# Tuning a nanobody against polcalcin Nic t 2

A lone tyrosine, with a glutamate one helical turn to either side, marks this binding site on polcalcin Nic t 2, a calcium-binding pollen protein from Nicotiana tabacum. The binder is a 124-residue nanobody. All structures and binding changes here are computational predictions, not experimental observations.

Target sequence: MAEADDPQDIADRERIFKRFDANGDGQISATELGETLQTLGSVTPEEVKYMMDEIDTNKDGFISFQEFIEFARANRGLIRDVAKIF

Starting nanobody: EVQLVESGGGLVQPGGSLTLSCAASGFDFSRSGMAWYRQAPGKKRELVAGIILSVLPTYMDSVKGRFTISRDNAKNSVYLQMNSLRAEDTAVYYCATNPRGLLKPLQEEGVDLWGQGTLVTVSS

Computed backbone of the complex, before any changes:
């Protein structure tokens, strides 16, 4: 039985997703992921690819909101800490 | 040879600071997530901090604001800056990774490679 999501976590995930979805099309491309991560520091194209590979479960080259939410639930500590940056 | 080597542990008074270092070799460091775990006597090993890219750290609640993880991909190293140390931070600290996993070291079951550990003792 999965634990109920905390309302703050839900809000944080939506804010983070919107930050990465720079063109507002409801999906995150590899380009958008890379551009946003690079605002935080040095990130190589290979590192962006590794991150895409972890989140893009259907391998269509984009991160949907559902894929992001599933990733965030599996990585709550990481996402809570990322939320403090954005 | 594939290995992790920790350093920087020691004896420190409450309120003090230490910096732990972990040098990695033998695998593609930039592809791997890196983590620090700790194990106090009689307790299970627990995640202290993790970092999956140069820019995405995570921390257990009890160390937030006191500990900072960072990594230097050019030096194949990860660091843990520990400030405002408390007696409860006393433990053997382990560097951990999975050479084929960016996020796998953030859970103990996903760790593939452990260092030998470095002892941190916080005592009056």

Numbering is sequential along each chain, with no antibody scheme. Each mutant is built on and compared with the template, meaning the best design so far, which is initially the starting nanobody.

## CDR1 and CDR3 against the target's helices

The first mutant combines Arg31→Tyr in CDR1 with Pro57→Asn in CDR2. Arg31 rests against the target's tyrosine, Tyr50, while Pro57 only grazes target Leu78 and Asp81. The predicted outcome is a loss of binding, so the template stays. The mutant has no reliable modelled pose, and the two mutations cannot be judged separately.

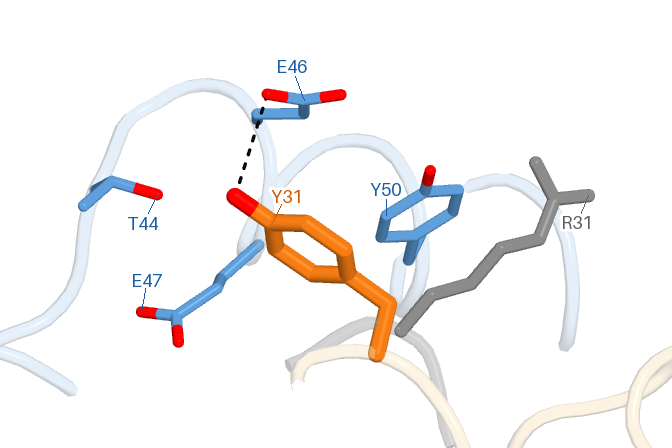
Arg31→Tyr near target Glu46, Glu47 and Tyr50, with the old side chain in gray, the new one in orange and target residues in blue. In every panel, a dashed line is a polar contact in that particular model; a bond that most other predictions lack is treated as absent in the text.

Gln107→Arg changes a CDR3 residue that brushes target Ala74. Scoring it suggests essentially unchanged binding, and it is not kept. The arginine makes the same faint contact, so its charge apparently finds no useful partner.

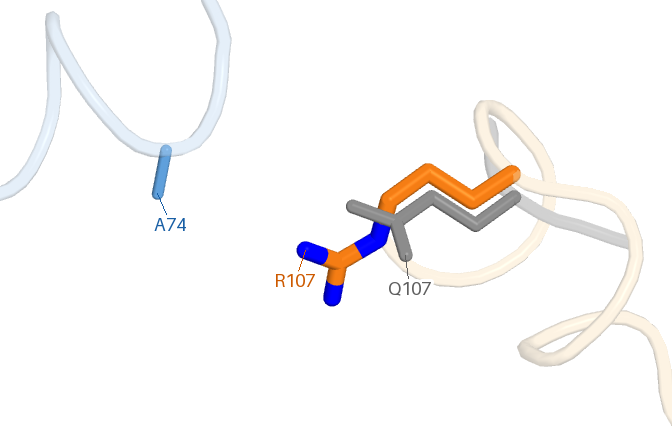
Gln107→Arg beside target Ala74.

Leu103→Arg replaces a CDR3 side chain that lies against target Glu54 and Phe71. This binder is predicted to underperform the template, and it cannot be placed with confidence. Although the glutamate might seem to invite a positive charge, the position probably needs a hydrophobic group to cover the target's phenylalanine.

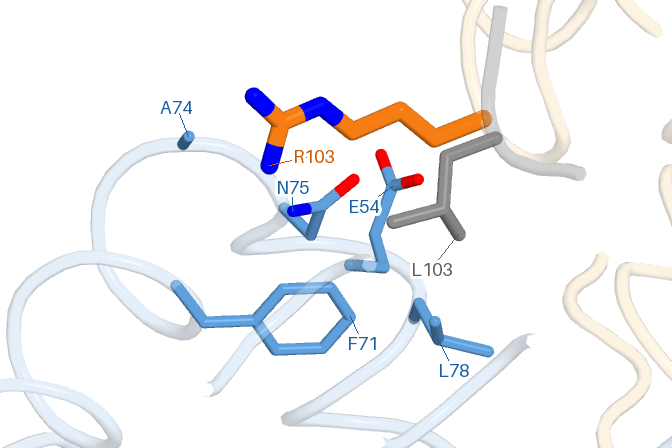
Leu103→Arg among target Glu54, Phe71, Ala74, Asn75 and Leu78.

Arg31→Asn shortens the side chain resting on target Tyr50 and removes its charge. With this mutation, the computed affinity falls. No dependable contacts emerge, but asparagine plausibly lacks both the reach to cover the ring and arginine's attraction to an acidic helix.

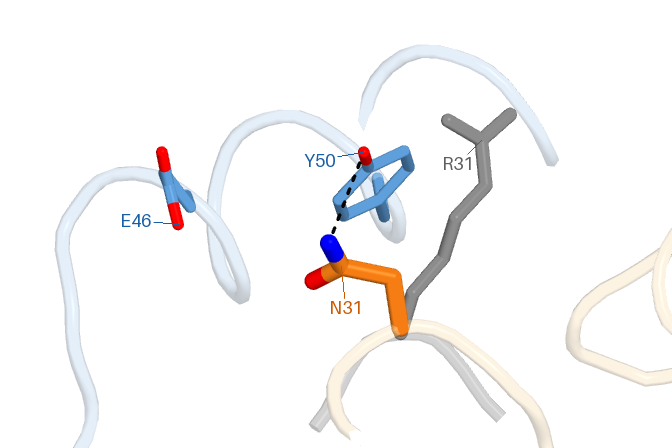
Arg31→Asn near target Glu46 and Tyr50.

## Around target Glu47 and Tyr50

Leu53→His and Pro57→Arg come together in CDR2. Leu53 sits against target Glu47, and Pro57 skims target Leu78 and Asp81. The predicted outcome is a large loss of binding, with no trustworthy pose. Poorer nonpolar packing at binder position 53 or an altered loop shape could each be responsible.

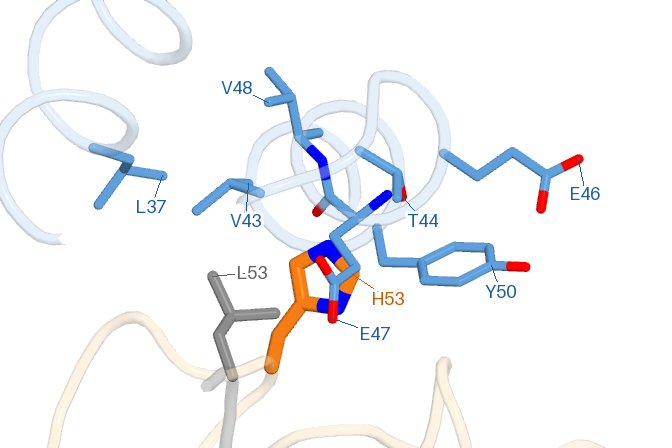
Leu53→His, laid onto the template's pose, near target Leu37, Val43, Glu47 and Tyr50.

Ser54→Arg alters the next CDR2 residue, which lightly touches target Ser42 and Glu47. Modelling suggests about the same binding, so the serine stays. The arginine only grazes target Ser42. Elsewhere, binder Gln107 gains a hydrogen bond to the backbone of target Ala74, while binder Asn73 loses one to target Glu47, and these changes may roughly cancel.

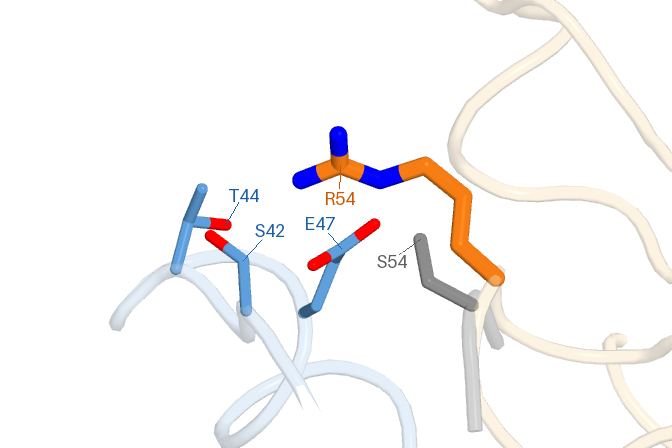
Ser54→Arg with target Ser42, Thr44 and Glu47.

Ser30→Asn changes a CDR1 residue on the fringe of target Glu47 and Tyr50. The resulting binder is expected to match the template and is not carried forward. Asparagine retains just a slight touch on the tyrosine, so trading one small, neutral polar group for another seems to add nothing.

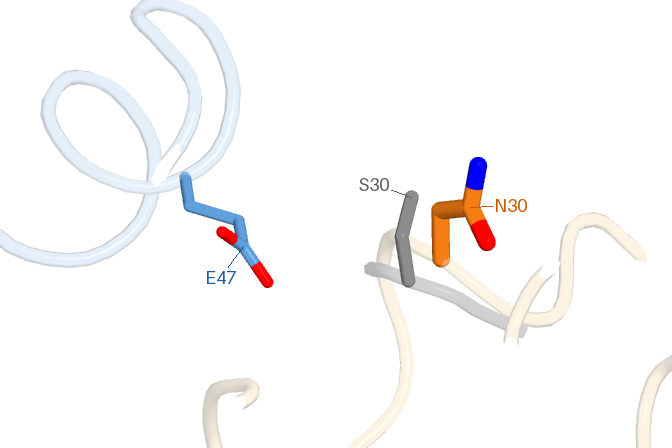
Ser30→Asn beside target Glu47.

Leu102→Trp enlarges a CDR3 residue nestled among target Tyr50, Met51 and Glu54. With tryptophan here, the predicted affinity falls sharply, and no convincing pose remains. The likely reason is shape: leucine fits a recess on the helix face that may be too small for a rigid indole.

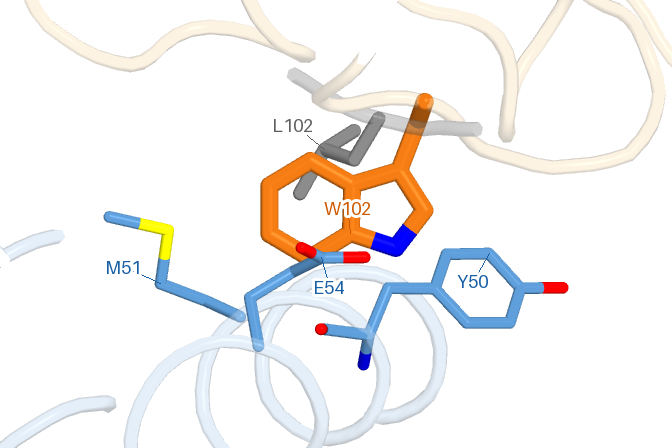
Leu102→Trp, overlaid on the template's pose, with target Tyr50, Met51 and Glu54.

The next mutant pairs Leu53→Arg with Pro57→His, again replacing the leucine on target Glu47 and the proline near target Leu78 and Asp81. The computed result is a large loss of binding. The complex is too uncertain to read contacts from. Both mutants with a polar residue at binder position 53 fare badly, which hints at a need for nonpolar packing, but both also change Pro57.

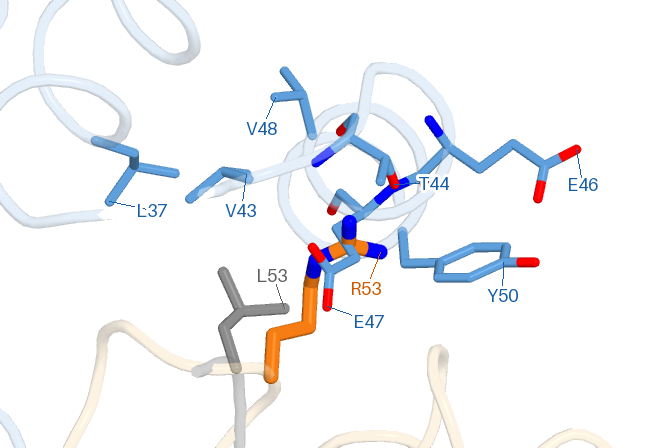
Leu53→Arg, placed on the template's pose, near target Leu37, Val43, Glu47 and Tyr50.

## CDR2 from the target's Gly41 loop to Asp81

Tyr59→Arg changes a binder residue that hydrogen-bonds to target Asp81 through its own backbone. Scoring predicts poorer binding, and the pose is unresolved. Arginine could make the same backbone bond in principle, so the known contact does not explain this result.

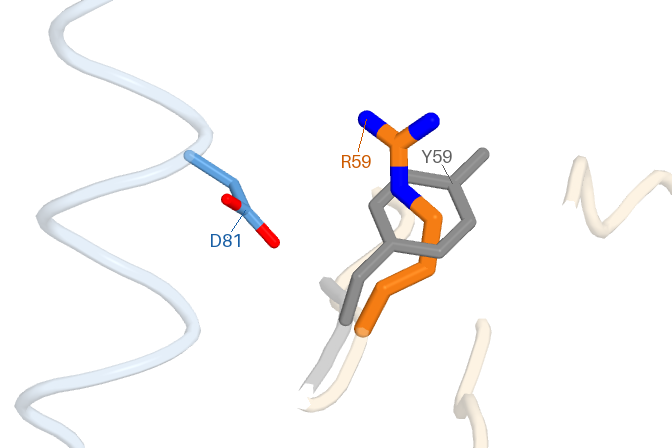
Tyr59→Arg beside target Asp81.

Val55→Leu and Thr58→Ser add one carbon and remove another in CDR2. Val55 fits against target Leu40, Gly41 and Val43. Thr58 leans on target Leu78 and Asp81, and hydrogen-bonds to that aspartate and to the backbone of target Gly77. The double mutant is predicted to fall far short of the template and has no well-defined pose. Leucine may crowd the target's loop, or serine may miss the packing of threonine's methyl group despite keeping the hydroxyl.

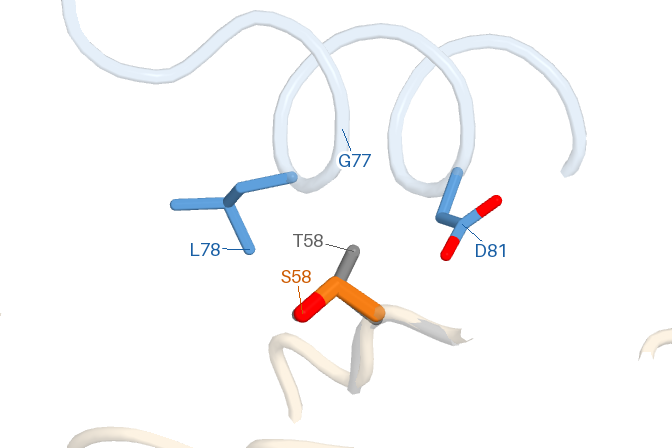
Thr58→Ser, laid onto the template's pose, with target Gly77, Leu78 and Asp81.

## Binder position 31 over target Tyr50

Arg31→Leu, still on the starting nanobody, swaps the arginine on target Tyr50 for a purely aliphatic side chain. The modelled affinity falls. There is no reliable structure to inspect, but a hydrophobic surface alone appears not to replace what arginine offers.

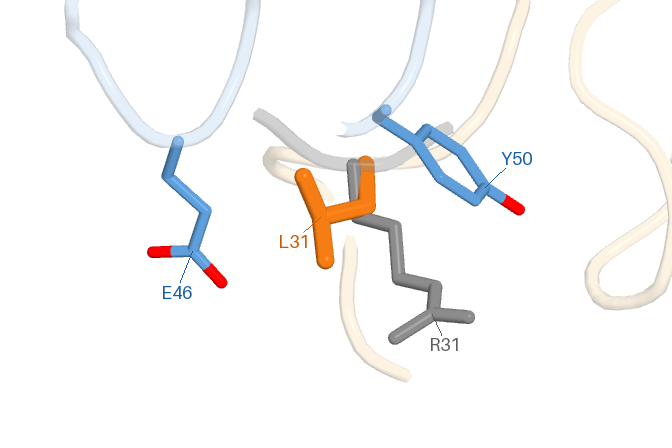
Arg31→Leu near target Glu46 and Tyr50.

Another mutant joins Arg31→Leu to Tyr59→His, altering the residues that contact target Tyr50 and Asp81, respectively. The predicted outcome is a loss of binding, again with an uncertain pose. The leucine is unfavorable by itself, so little can be concluded about the histidine.

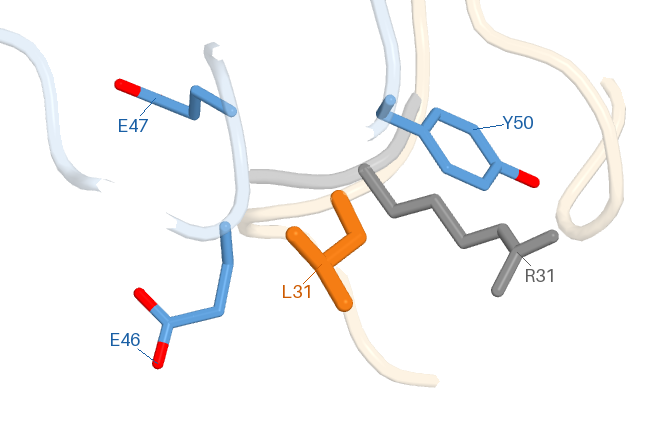
Arg31→Leu in the double mutant, with target Glu46, Glu47 and Tyr50.

Arg31→Trp puts the largest aromatic side chain where arginine meets target Tyr50. The calculation suggests much poorer binding and gives no credible pose. Tyrosine, asparagine, leucine and tryptophan all remove a flexible, positively charged side chain beside an acidic helix, which may be their shared problem. Tryptophan's bulk could add a further penalty.

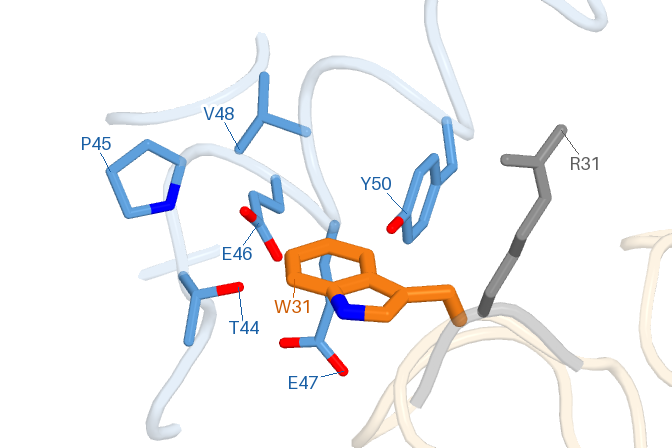
Arg31→Trp, overlaid on the template's pose, near target Thr44, Glu46, Glu47 and Tyr50.

## The target's Phe71 patch and the interface rim

Leu103→Phe puts an aromatic ring in place of the CDR3 leucine on target Glu54 and Phe71. This binder is predicted to outbind the template and takes its place. Phenylalanine keeps both contacts and also reaches target Met51, Ile55 and Leu78. The backbone of binder Leu102 gains a hydrogen bond to target Glu54, and binder Leu106 settles against target Leu78, although binder Ile52 loses its packing with target Met51. The ring probably fills a hydrophobic hollow that leucine only partly occupies and that suits arginine poorly.

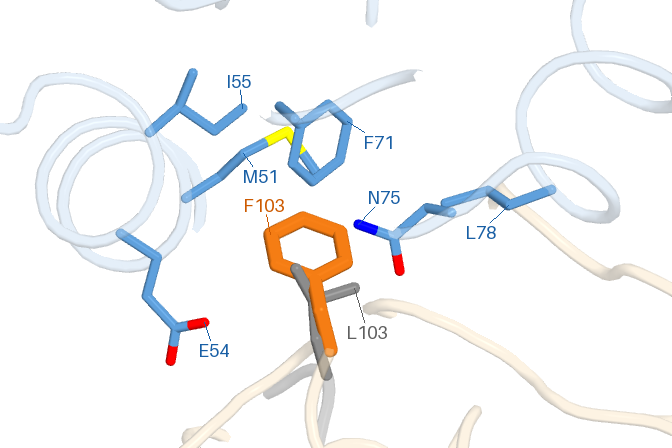
Leu103→Phe among target Met51, Glu54, Ile55, Phe71 and Leu78.

Ser30→Arg is made on the Phe103 template, where the serine only brushes target Tyr50. With this mutation, the predicted affinity rises, and it is carried forward. Arg30 forms a salt bridge with target Glu47. Length and charge together are the likely explanation, since the shorter, neutral asparagine makes no real difference in the starting nanobody.

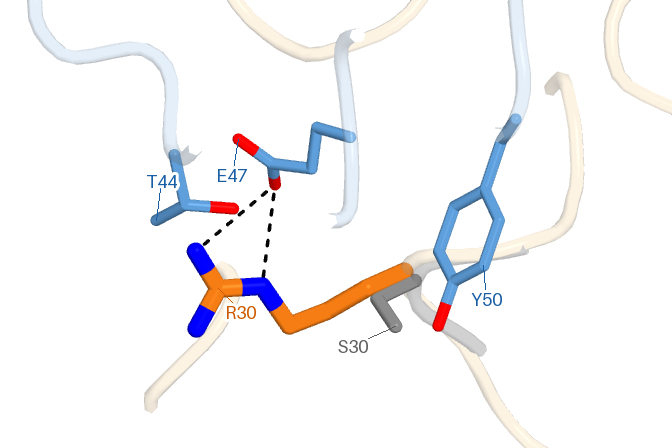
Ser30→Arg with target Thr44, Glu47 and Tyr50.

Pro57→Thr and Pro99→Glu replace two prolines in the template carrying Arg30 and Phe103. Pro57 grazes target Leu78 and Asp81, while Pro99 in CDR3 has no consistent target contact. The predicted outcome is a gain in binding, and both mutations are kept. Thr57 touches the same residues just as lightly, and Glu99 finds no steady partner. Binder Leu56 now meets target Val82, while binder Ile52 loses its packing with target Leu78. Removing a proline may let a loop settle differently, but the contacts do not clearly explain the gain, and neither mutation can be credited alone.

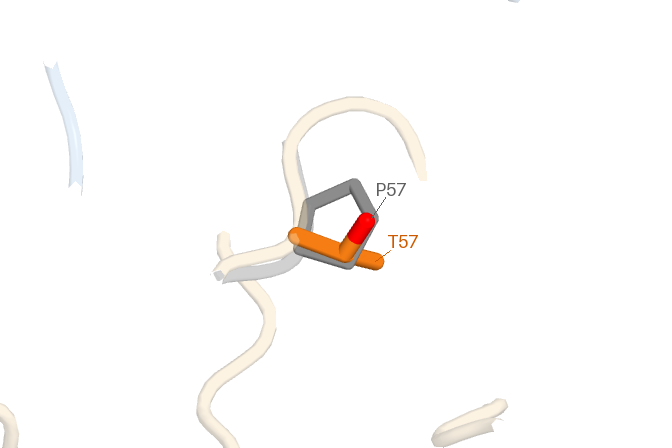
Pro57→Thr, with no target residue close enough to be drawn.

## The whole interface

The best design overall carries Ser30→Arg, Pro57→Thr, Pro99→Glu and Leu103→Phe. It is predicted to bind far better than the starting nanobody, though confidence in its modelled interface is only moderate.

Final nanobody: EVQLVESGGGLVQPGGSLTLSCAASGFDFRRSGMAWYRQAPGKKRELVAGIILSVLTTYMDSVKGRFTISRDNAKNSVYLQMNSLRAEDTAVYYCATNERGLFKPLQEEGVDLWGQGTLVTVSS

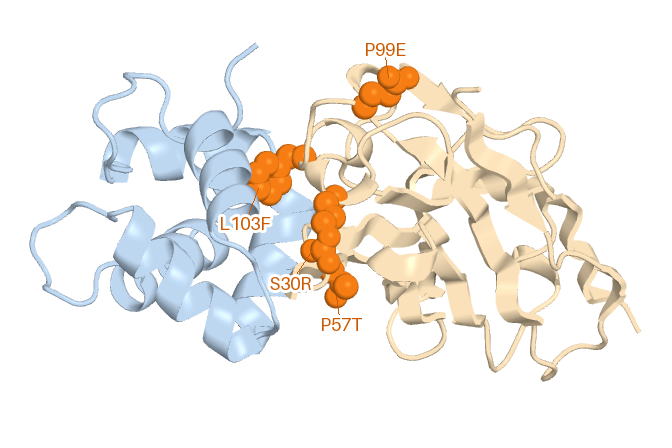
The final complex, with the target in pale blue, the binder in pale orange and the side chains that differ from the start as orange spheres.

The predictions favor a closely fitted hydrophobic center in CDR3. Binder position 103 does best with phenylalanine against target Met51, Ile55, Phe71 and Leu78, while position 102 suits leucine against target Tyr50, Met51 and Glu54. Along that acidic helix, long positive side chains are preferred at binder positions 30 and 31. In the final model, Arg30 pairs with target Glu47, and Arg31 both covers target Tyr50 and forms a salt bridge with target Glu54.

In CDR2, the predictions support keeping Leu53 and Val55 for nonpolar packing and Thr58 for packing plus hydrogen bonds, though that evidence comes only from double mutants. Binder Tyr59 is also best retained. It joins Thr58 and the framework's Lys64 around target Asp81.

The changes to avoid, on these predictions, are arginine at binder positions 59 or 103, tryptophan at 102, and neutral replacements for Arg31. Extra positive charge is not a general remedy either: it helps at binder position 30, where it reaches a carboxylate, and makes no real difference at 54 or 107, where it forms no salt bridge.